# Minibinder design against a Candidatus Shapirobacteria nucleotidyl transferase domain protein

The target is the polymerase nucleotidyl transferase domain-containing protein from Candidatus Shapirobacteria; the sequence below may be one domain of it. The binder is a 77-residue minibinder.

Target sequence: MSPNNYYQTLRRFADEIGKHGISIQAMYFFGSRAKGDEKQSSDMDVCVVSPDFSGDRVEDLKQLYKLAGHISLFIEPHSFLPEEFDDKYNFLAQEIKRTGIKII

Starting binder sequence: DEEELFELLEEVARQQGLPFSREDLEEILEIVLSVMEDNGDDVDEAILEFLFKNVARQMSTANAAYRARRRARRRRQ

The predicted pose of the binder on its target:
Amino acid sequence: MSPNNYYQTLRRFADEIGKHGISIQAMYFFGSRAKGDEKQSSDMDVCVVSPDFSGDRVEDLKQLYKLAGHISLFIEPHSFLPEEFDDKYNFLAQEIKRTGIKII
Amino acid sequence: DEEELFELLEEVARQQGLPFSREDLEEILEIVLSVMEDNGDDVDEAILEFLFKNVARQMSTANAAYRARRRARRRRQ
């Protein structure tokens, strides 16, 4: 039937994030599952870019993991400020831009 | 039991080769507990370990950046 549960799941995650006052500049689905290589890992690596994050990785991840848990325990969120995502020396950001699937 | 969960996290961190301080482990536990409280009994031991490993891995990256900036006096903020 529907071949991808990840898209609808991640749209629900995005809605949950927005309800809590965090505007989403971009969201990418990335990692092995986005490449169709979901052998051992069943988690969904999700990049969330927002100017509303505090810039403290611990606090931002705590907020995102809590919100992700309302949707799915298998969402692995990664927080990015816009300047972190635009930093050409940020290897993860560059990989996400190269190989990820843009959800928003 | 928070103490039992903390000991589990220490063991997972050791198995993953993650050199976390006690403060780091407490922050990771806080994140994990928040997820568990919102999801109640749906979190079994396998999901808990999975969650711990994923959070710990991301915190390791954050800790490396934090340590690089610690000489810059960031503890106040």

Every structure and outcome on this page was computed, and no measured affinity stands behind any statement about binding.

**Trial 1.** The starting design was altered by one mutation, Q58L, in helix 3 of the binder. Q58 lay against the target's L61 and H78, and its side chain hydrogen-bonded to the side chains of target Y65 and H78 and to the backbone of target P77. The binder's grip on the target was predicted to be greatly loosened by the change, so the starting design stayed the current lead. No dependable placement came out for the variant, so there were no new contacts to compare. Leucine's side chain cannot form hydrogen bonds, and losing several at once may be part of the cost.

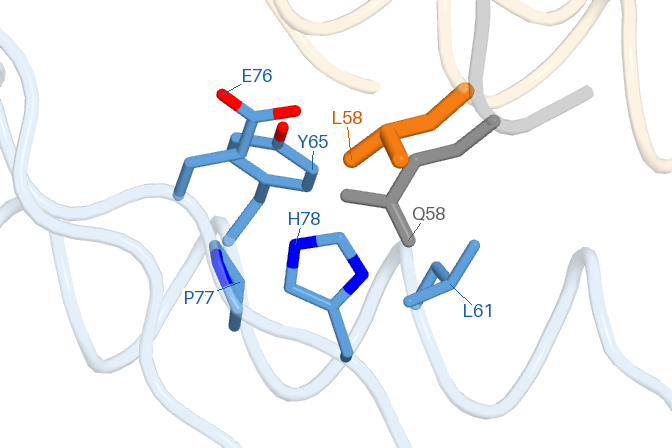
Close-up of Q58L beside target residues L61, Y65, E76, P77 and H78, with the old side chain in gray, the new one in orange and the target's residues in blue. Dashes in these pictures mark polar contacts in a single prediction; the discussion ignores those that don't recur across predictions.

**Trial 2.** Three mutations were made together: E27Q/N54S/R69Q. E27, in helix 2, lay against target V58. N54, in helix 3, lay against target E76, on a strand. R69, further along helix 3, had no lasting contact with the target. When the triple mutant was modeled, the complex was predicted to be strongly stabilized, and it became the current lead, carrying Q27, S54 and Q69 forward. Q27 kept its place on V58. S54 still touched E76 and now hydrogen-bonded to target Y65 through both backbone and side chain. Q69 hydrogen-bonded to target D87 and touched Y89 and N90. Binder R57 and R73 also gained salt bridges, to target D43 and D87. The small polar serine and the uncharged glutamine seem to suit their surroundings, but the gain cannot be divided among the three.

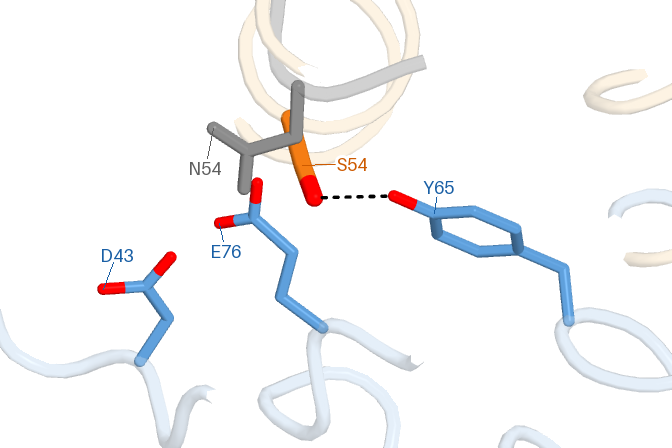
Close-up of N54S beside target residues D43, Y65 and E76.

**Trial 3.** The next pair was Q27H/R57H. Q27 lay against target V58 from helix 2, while binder R57, in helix 3, formed salt bridges with target D43 and E76. The pair was worth a look because it was predicted not to move binding to the target, and the current lead was kept. H27 still rested on V58. H57 had only a slight contact with E76, and both salt bridges were gone. The likely reading is that these surface charge pairs added little net binding, although a small benefit from H27 could have hidden a small loss.

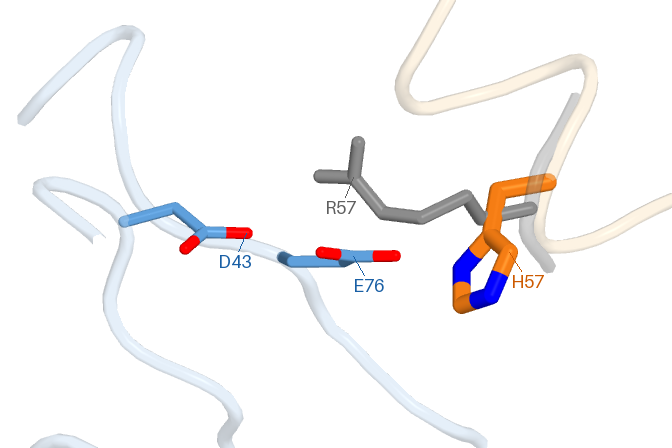
Close-up of R57H beside target residues D43 and E76.

**Trial 4.** S34N/L51V/Q58K changed three positions that all touched the target. S34, in helix 2, rested on target K62. L51, in helix 3, rested on the ring of target Y65. Q58 touched target L61, Y65 and H78, and its side chain hydrogen-bonded to H78 and to the backbone of P77. The variant was predicted to lose a great deal of affinity for the target, and the current lead did not change. The model could not place this complex reliably, so the new contacts are unknown. Valine is smaller than leucine and may have filled the space by Y65 less well, but nothing here separates the three mutations.

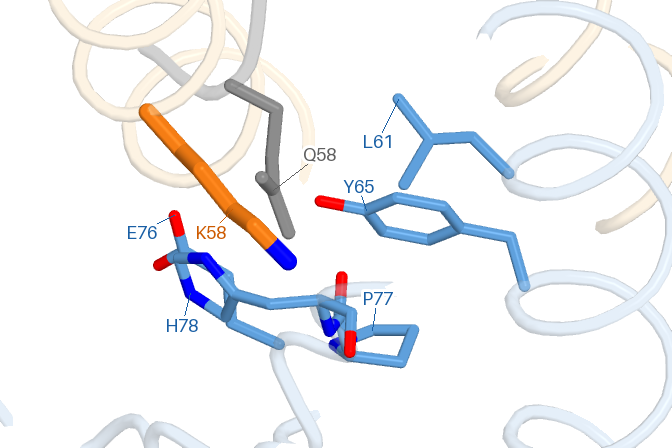
Close-up of Q58K, with the variant laid onto the earlier design's pose, beside target residues L61, Y65, E76, P77 and H78.

**Trial 5.** A single mutation, A65N, was made near the middle of helix 3. A65 had no lasting contact with the target. The variant was predicted to bind the target more tightly than the current lead, by a clear margin, and replaced it, so N65 was carried forward. The N65 side chain hydrogen-bonded to target N90 and to the backbone of F91 and L92, and also touched L92. Elsewhere, E30 reached V58, I31 reached L61 and F50 reached L73, while D38 lost its salt bridge with K66 and its contact with H70, and N39 lost L73. The new hydrogen bonds are the likeliest reason for the gain: asparagine's amide can form them and alanine's methyl group cannot.

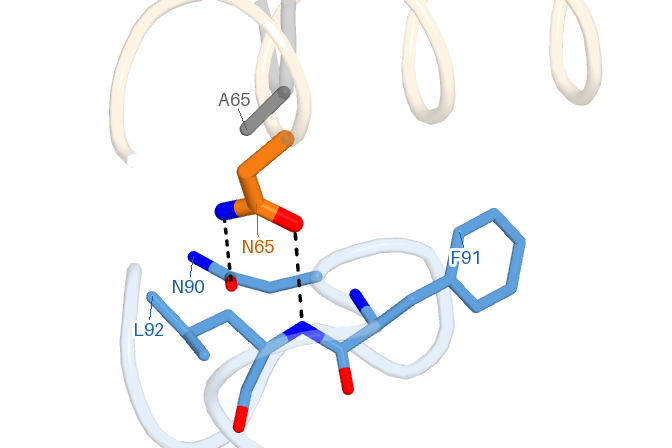
Close-up of A65N beside target residues N90, F91 and L92.

**Trial 6.** The binder was altered by D38E/Q58E/A62S. D38, in helix 2, lay against target K66 and hydrogen-bonded to H70. Q58 held target L61, Y65, E76 and H78, with hydrogen bonds from its side chain to H78 and the P77 backbone and from its own backbone to E76. A62, in helix 3, rested on target R57. The grip on the target was predicted to be loosened by a wide margin, and the current lead stood. E38 kept only the hydrogen bond to H70. E58 kept L61 and H78 but lost Y65, E76 and P77. S62 added a hydrogen bond to target R57. The thinner contacts at position 58 may have contributed, but the three mutations were not tested apart.

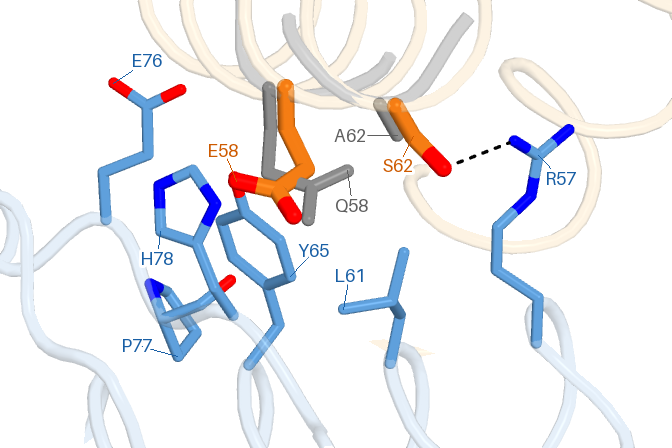
Close-up of Q58E and A62S beside target residues R57, L61, Y65, E76, P77 and H78.

**Trial 7.** L51H/N63D/Q69R altered three positions in helix 3. L51 rested on target Y65, N63 hydrogen-bonded to target R57, and Q69 lay against target Y89 and N90. When the triple mutant was modeled, the complex was predicted to be severely destabilized, so the current lead was kept. The whole binder shifted on the target. H51 still met Y65 and added E76 and a hydrogen bond to the L73 backbone, but D63 and R69 had no lasting contact. Putting a polar histidine where a greasy leucine had met an aromatic ring may have hurt, though the shift in position makes any single cause uncertain.

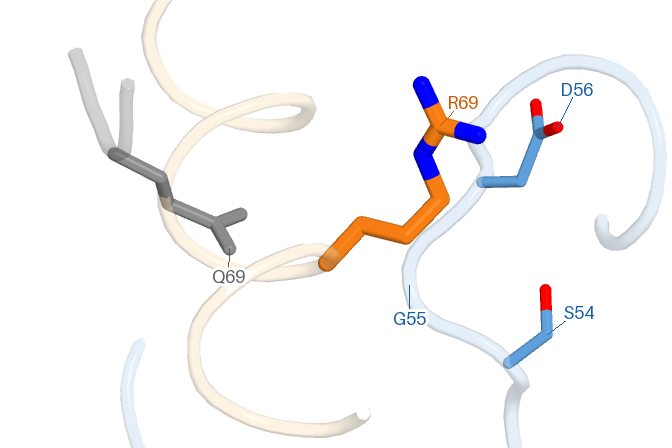
Close-up of Q69R, with the old binder laid onto the new pose, beside target residues S54, G55 and D56.

**Trial 8.** M59F was made alone, in helix 3. M59 had only a glancing contact with target R57. The mutation was worth a look because it was predicted to leave binding to the target unmoved, and the current lead was retained. F59 made fuller contact with target R57 and also reached L61, and I31 picked up V58, but A62 lost its contact with R57. The larger aromatic side chain probably gained in one place about what was given up in another.

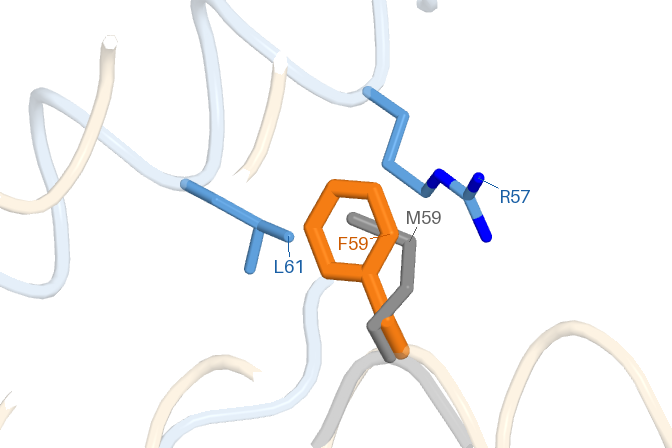
Close-up of M59F beside target residues R57 and L61.

**Trial 9.** Q27E/V55A/M59P came next. Q27 rested on target V58, V55 in helix 3 rested on target Y65, and M59 had its slight contact with target R57. The variant was predicted to lose much of its affinity for the target, and the current lead was unchanged. Its position on the target could not be modeled dependably, so no contacts can be compared. Proline commonly disrupts helices, which makes M59P a plausible culprit, but the other two mutations cannot be cleared.

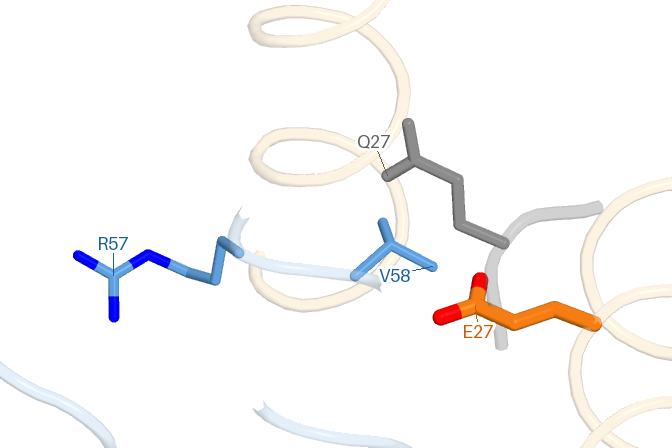
Close-up of Q27E beside target residues R57 and V58.

**Trial 10.** E30Q/D38Q removed two negative charges from helix 2. E30 formed a salt bridge with target K62 and touched V58, although it also sat near the like charge of target E59. D38 lay against target K66 and hydrogen-bonded to H70. The variant was predicted to bind the target less tightly than the current lead, a plain loss, and was not carried forward. Q30 had only a light contact with K62. Q38 kept K66 and H70 and added a hydrogen bond to the K66 backbone. Losing negative charge opposite the target's lysines is the likely reason, and relief from E59 did not make up for it.

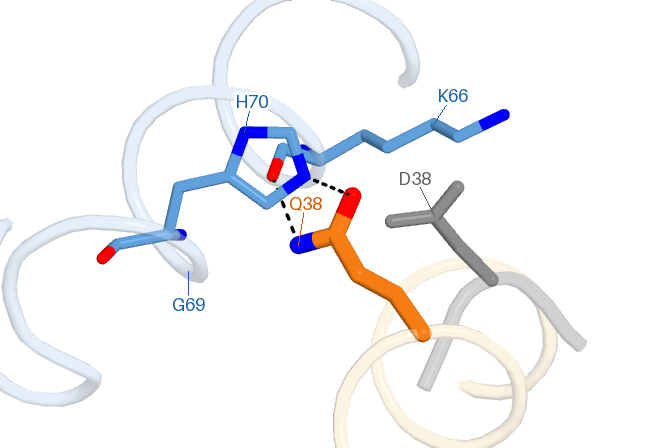
Close-up of D38Q beside target residues K66, G69 and H70.

**Trial 11.** The binder was altered by R76L, near the end of helix 3. R76 touched target Y89, in a loop, and hydrogen-bonded to it. The grip on the target was predicted to stay as it was, and so did the current lead. L76 had no lasting contact with the target, and E30 lost its contact with V58. The R76 contact, at the edge of the interface, probably contributed little.

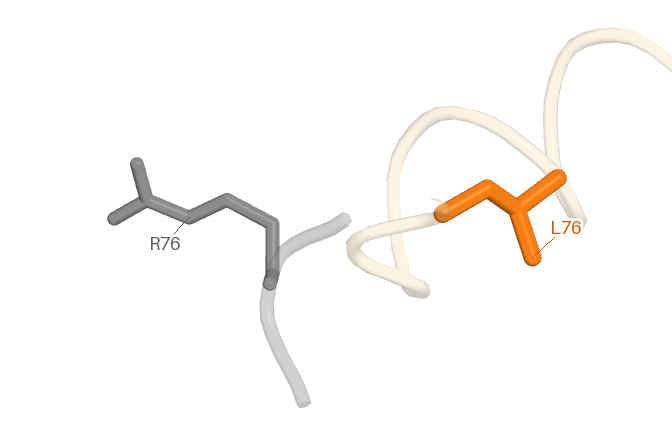
Close-up of R76L, with the old binder laid onto the new pose; no target residue is near enough to be drawn.

**Trial 12.** V35I/D38N changed two neighboring helix 2 positions. V35 lay against target Y65 and K66, and D38 touched K66 and hydrogen-bonded to H70. When the pair was modeled, the complex was predicted to be heavily destabilized, and the current lead was kept. I35 held Y65 but not K66. N38 kept H70 and lost K66, while N39 gained L73 and a hydrogen bond to the G69 backbone. Asparagine has no charge to set against K66, which may matter, but these modest contact changes do not explain so large a loss.

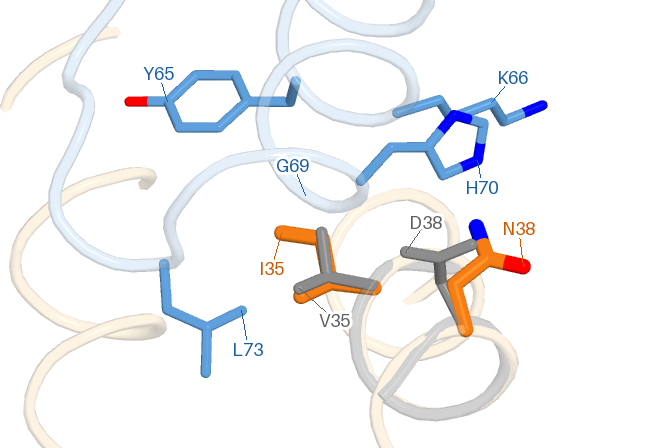
Close-up of V35I and D38N, with the old binder laid onto the new pose, beside target residues Y65, K66, G69, H70 and L73.

**Trial 13.** N39Q/Y66E paired a position in helix 2 with one in helix 3. Neither N39 nor Y66 had a lasting contact with the target. The pair was worth a look because it was predicted to improve binding to the target clearly. It became the current lead, carrying Q39 and E66 forward. Q39 made only light contact with target G69 and H70, while E66 formed a salt bridge with target R57. The new pairing of opposite charges is the more visible likely reason, but the two mutations were not separated.

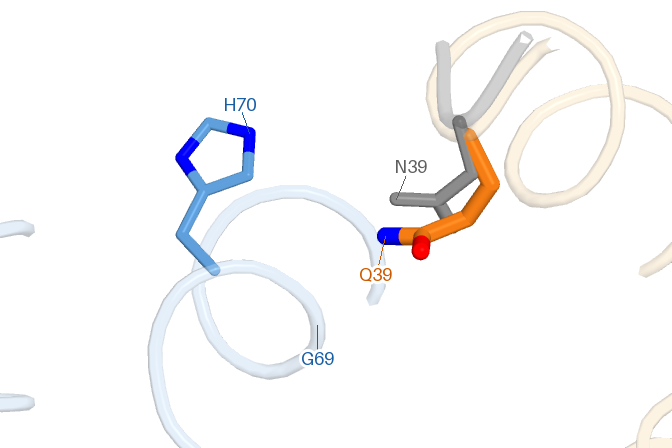
Close-up of N39Q beside target residues G69 and H70.

**Trial 14.** I47E was made alone, early in helix 3. I47 had a slight contact with target L73, in a loop. The variant was predicted to keep the affinity of the current lead, which was not replaced. E47 touched L73 more fully and F50 gained D43, while E30 lost V58 and Q58 lost Y65. With so little resting on I47, even a change from greasy to charged probably had little to disturb.

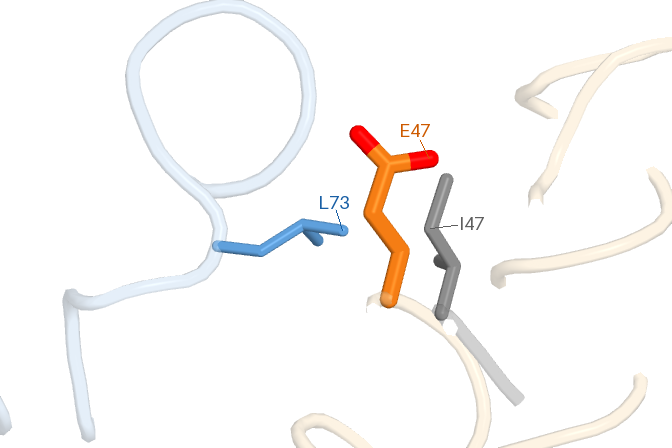
Close-up of I47E beside target residue L73.

**Trial 15.** L51V/R73N shortened two side chains in helix 3. L51 rested on target Y65, and R73 formed a salt bridge with target D87 and touched Y89. The variant was predicted to bind the target less tightly than the current lead, a plain loss, and was dropped. V51 met L73 instead of Y65, and N73 had only a faint contact with Y89. The loss of greasy contact with Y65 and of the charge pair with D87 are both possible reasons, and this trial does not divide them.

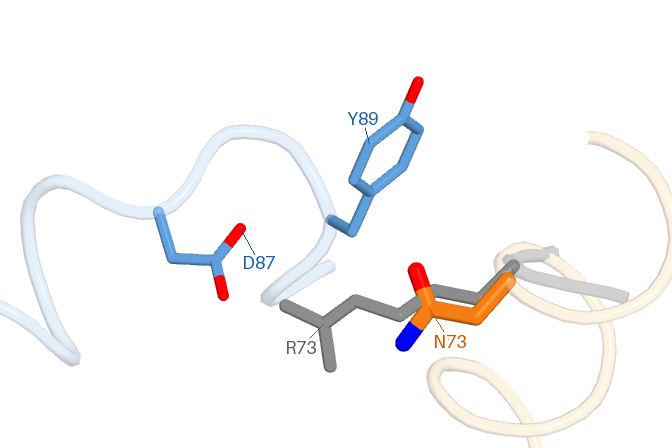
Close-up of R73N beside target residues D87 and Y89.

**Trial 16.** The binder was altered by R57Y/Q58V/R73Q. Binder R57 formed salt bridges with target D43 and E76. Q58 had its full set of contacts with L61, Y65, E76, P77 and H78, and R73 had its salt bridge with D87 and its contact with Y89. The grip on the target was predicted to hold steady, and the current lead remained. Y57 hydrogen-bonded to target D45 and touched E76. V58 kept L61, E76 and H78 without any hydrogen bonds, and Q73 kept Y89. Valine's result here means that lost hydrogen bonds alone may not account for Q58L, unless the companion mutations offset a loss.

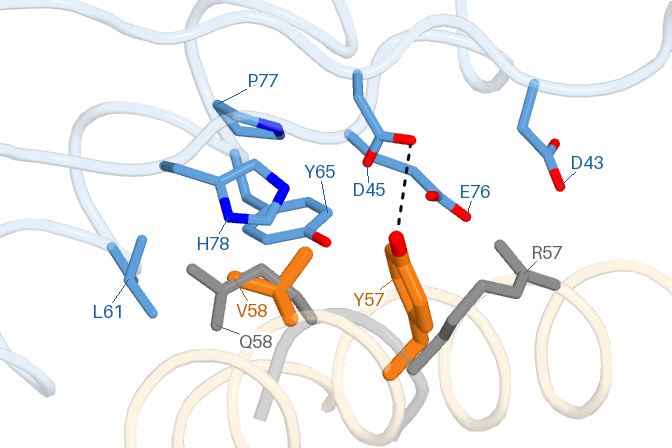
Close-up of R57Y and Q58V beside target residues D43, D45, L61, Y65, E76, P77 and H78.

**Trial 17.** E30I/V35Y/V55Y placed three larger or greasier side chains at the interface. E30 held target K62 by a salt bridge and touched V58, while V35 and V55 rested on target Y65 from helices 2 and 3. When the triple mutant was modeled, the complex was predicted to be severely destabilized, and the current lead was kept. No trustworthy arrangement of the two chains emerged, so the new contacts are unknown. Isoleucine cannot pair with K62's charge, which may be part of the loss; the share of each tyrosine is unknown.

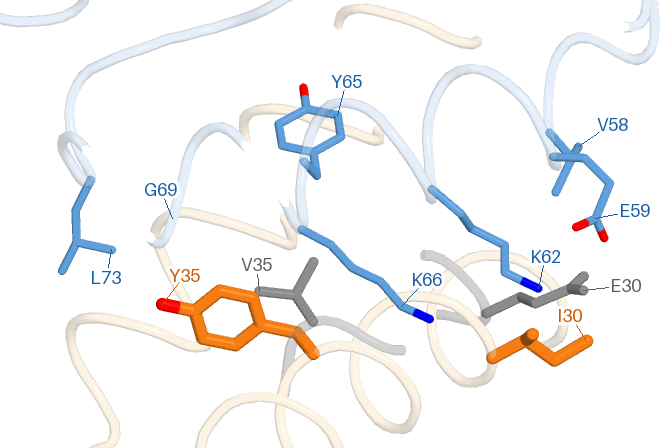
Close-up of E30I and V35Y beside target residues V58, E59, K62, Y65, K66, G69 and L73.

**Trial 18.** T61K was made alone, in helix 3. T61 rested on target H78, on a strand. The mutation was worth a look because it was predicted not to move binding to the target, and the current lead stayed in place. K61 kept H78 and added salt bridges to target D45 and E76. Those contacts look favorable on paper, and they do not explain why no gain followed.

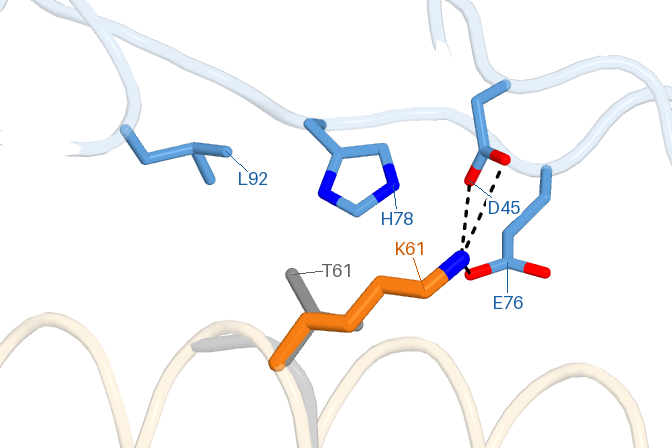
Close-up of T61K beside target residues D45, E76, H78 and L92.

**Trial 19.** E30Q/S34D/Q58D combined two helix 2 mutations with one in helix 3. E30 had its salt bridge with target K62, S34 rested on K62, and Q58 had its contacts with L61, Y65, E76, P77 and H78. The variant was predicted to lose affinity for the target, plainly but not drastically, and the current lead was kept. Q30 touched V58 and K62 only lightly. D34 gained a salt bridge with K66. D58 kept L61 and H78 but no hydrogen bonds. The new charge pair evidently did not cover the losses, of which the broken E30 salt bridge is a likely part.

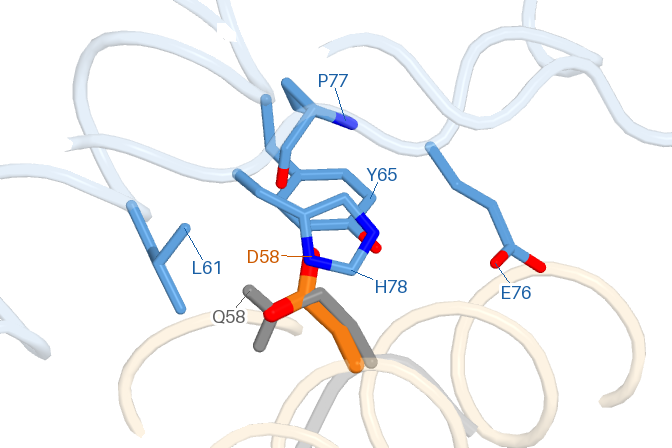
Close-up of Q58D beside target residues L61, Y65, E76, P77 and H78.

The best design overall was the lead set in trial 13. It differs from the start by E27Q/N39Q/N54S/A65N/Y66E/R69Q and is predicted to bind far more tightly than the starting design.

Final binder sequence: DEEELFELLEEVARQQGLPFSREDLEQILEIVLSVMEDQGDDVDEAILEFLFKSVARQMSTANANERAQRRARRRRQ

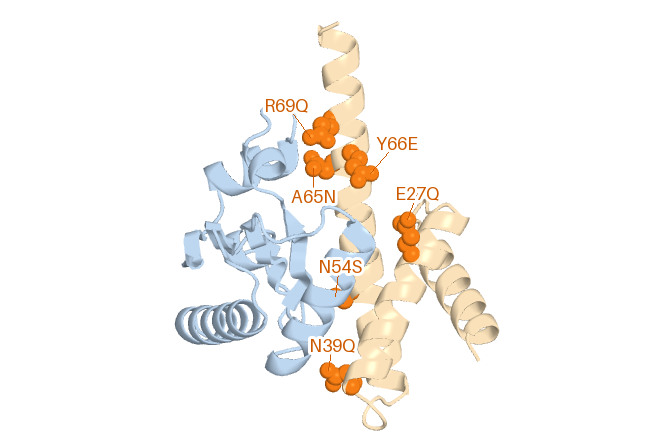
The whole final complex, with the target in pale blue, the binder in pale orange and the side chains that differ from the start as orange spheres.

**What this target wants from a binder**

The predictions favor a greasy center around target Y65, built from the binder's I31, V35, L51 and V55. Mutations at V35, L51 and V55 always came with losses, though never alone, so keeping these side chains is the cautious choice. Next to them, S54 suits a small polar side chain that can hydrogen-bond to Y65.

Along helix 2, the predictions favor negative charge facing the target's lysines: E30 toward K62 and D38 toward K66. Every variant that neutralized either one lost ground, always in company.

Along helix 3, N65 has the clearest support, since it improved the prediction by itself through hydrogen bonds to N90 and the backbone of F91 and L92. E66, opposite the target's R57, and an uncharged Q69, near Y89 and N90, are also favored, with less certainty because each arrived with other mutations. Q58 is best left as glutamine. Leucine alone was very costly there, and lysine, glutamate and aspartate appeared only in losing combinations, but valine was tolerated alongside two other mutations.

Some positions look forgiving. I47E, M59F, T61K and R76L each left the prediction unchanged, and the salt bridges of the binder's R57 could be lost without a visible penalty. An added charge pair is therefore no guarantee of a gain. The predictions advise against disturbing the center around Y65, removing the negative charge that faces K62 and K66, and placing proline within helix 3, though that last warning rests on one combined trial and general helix chemistry.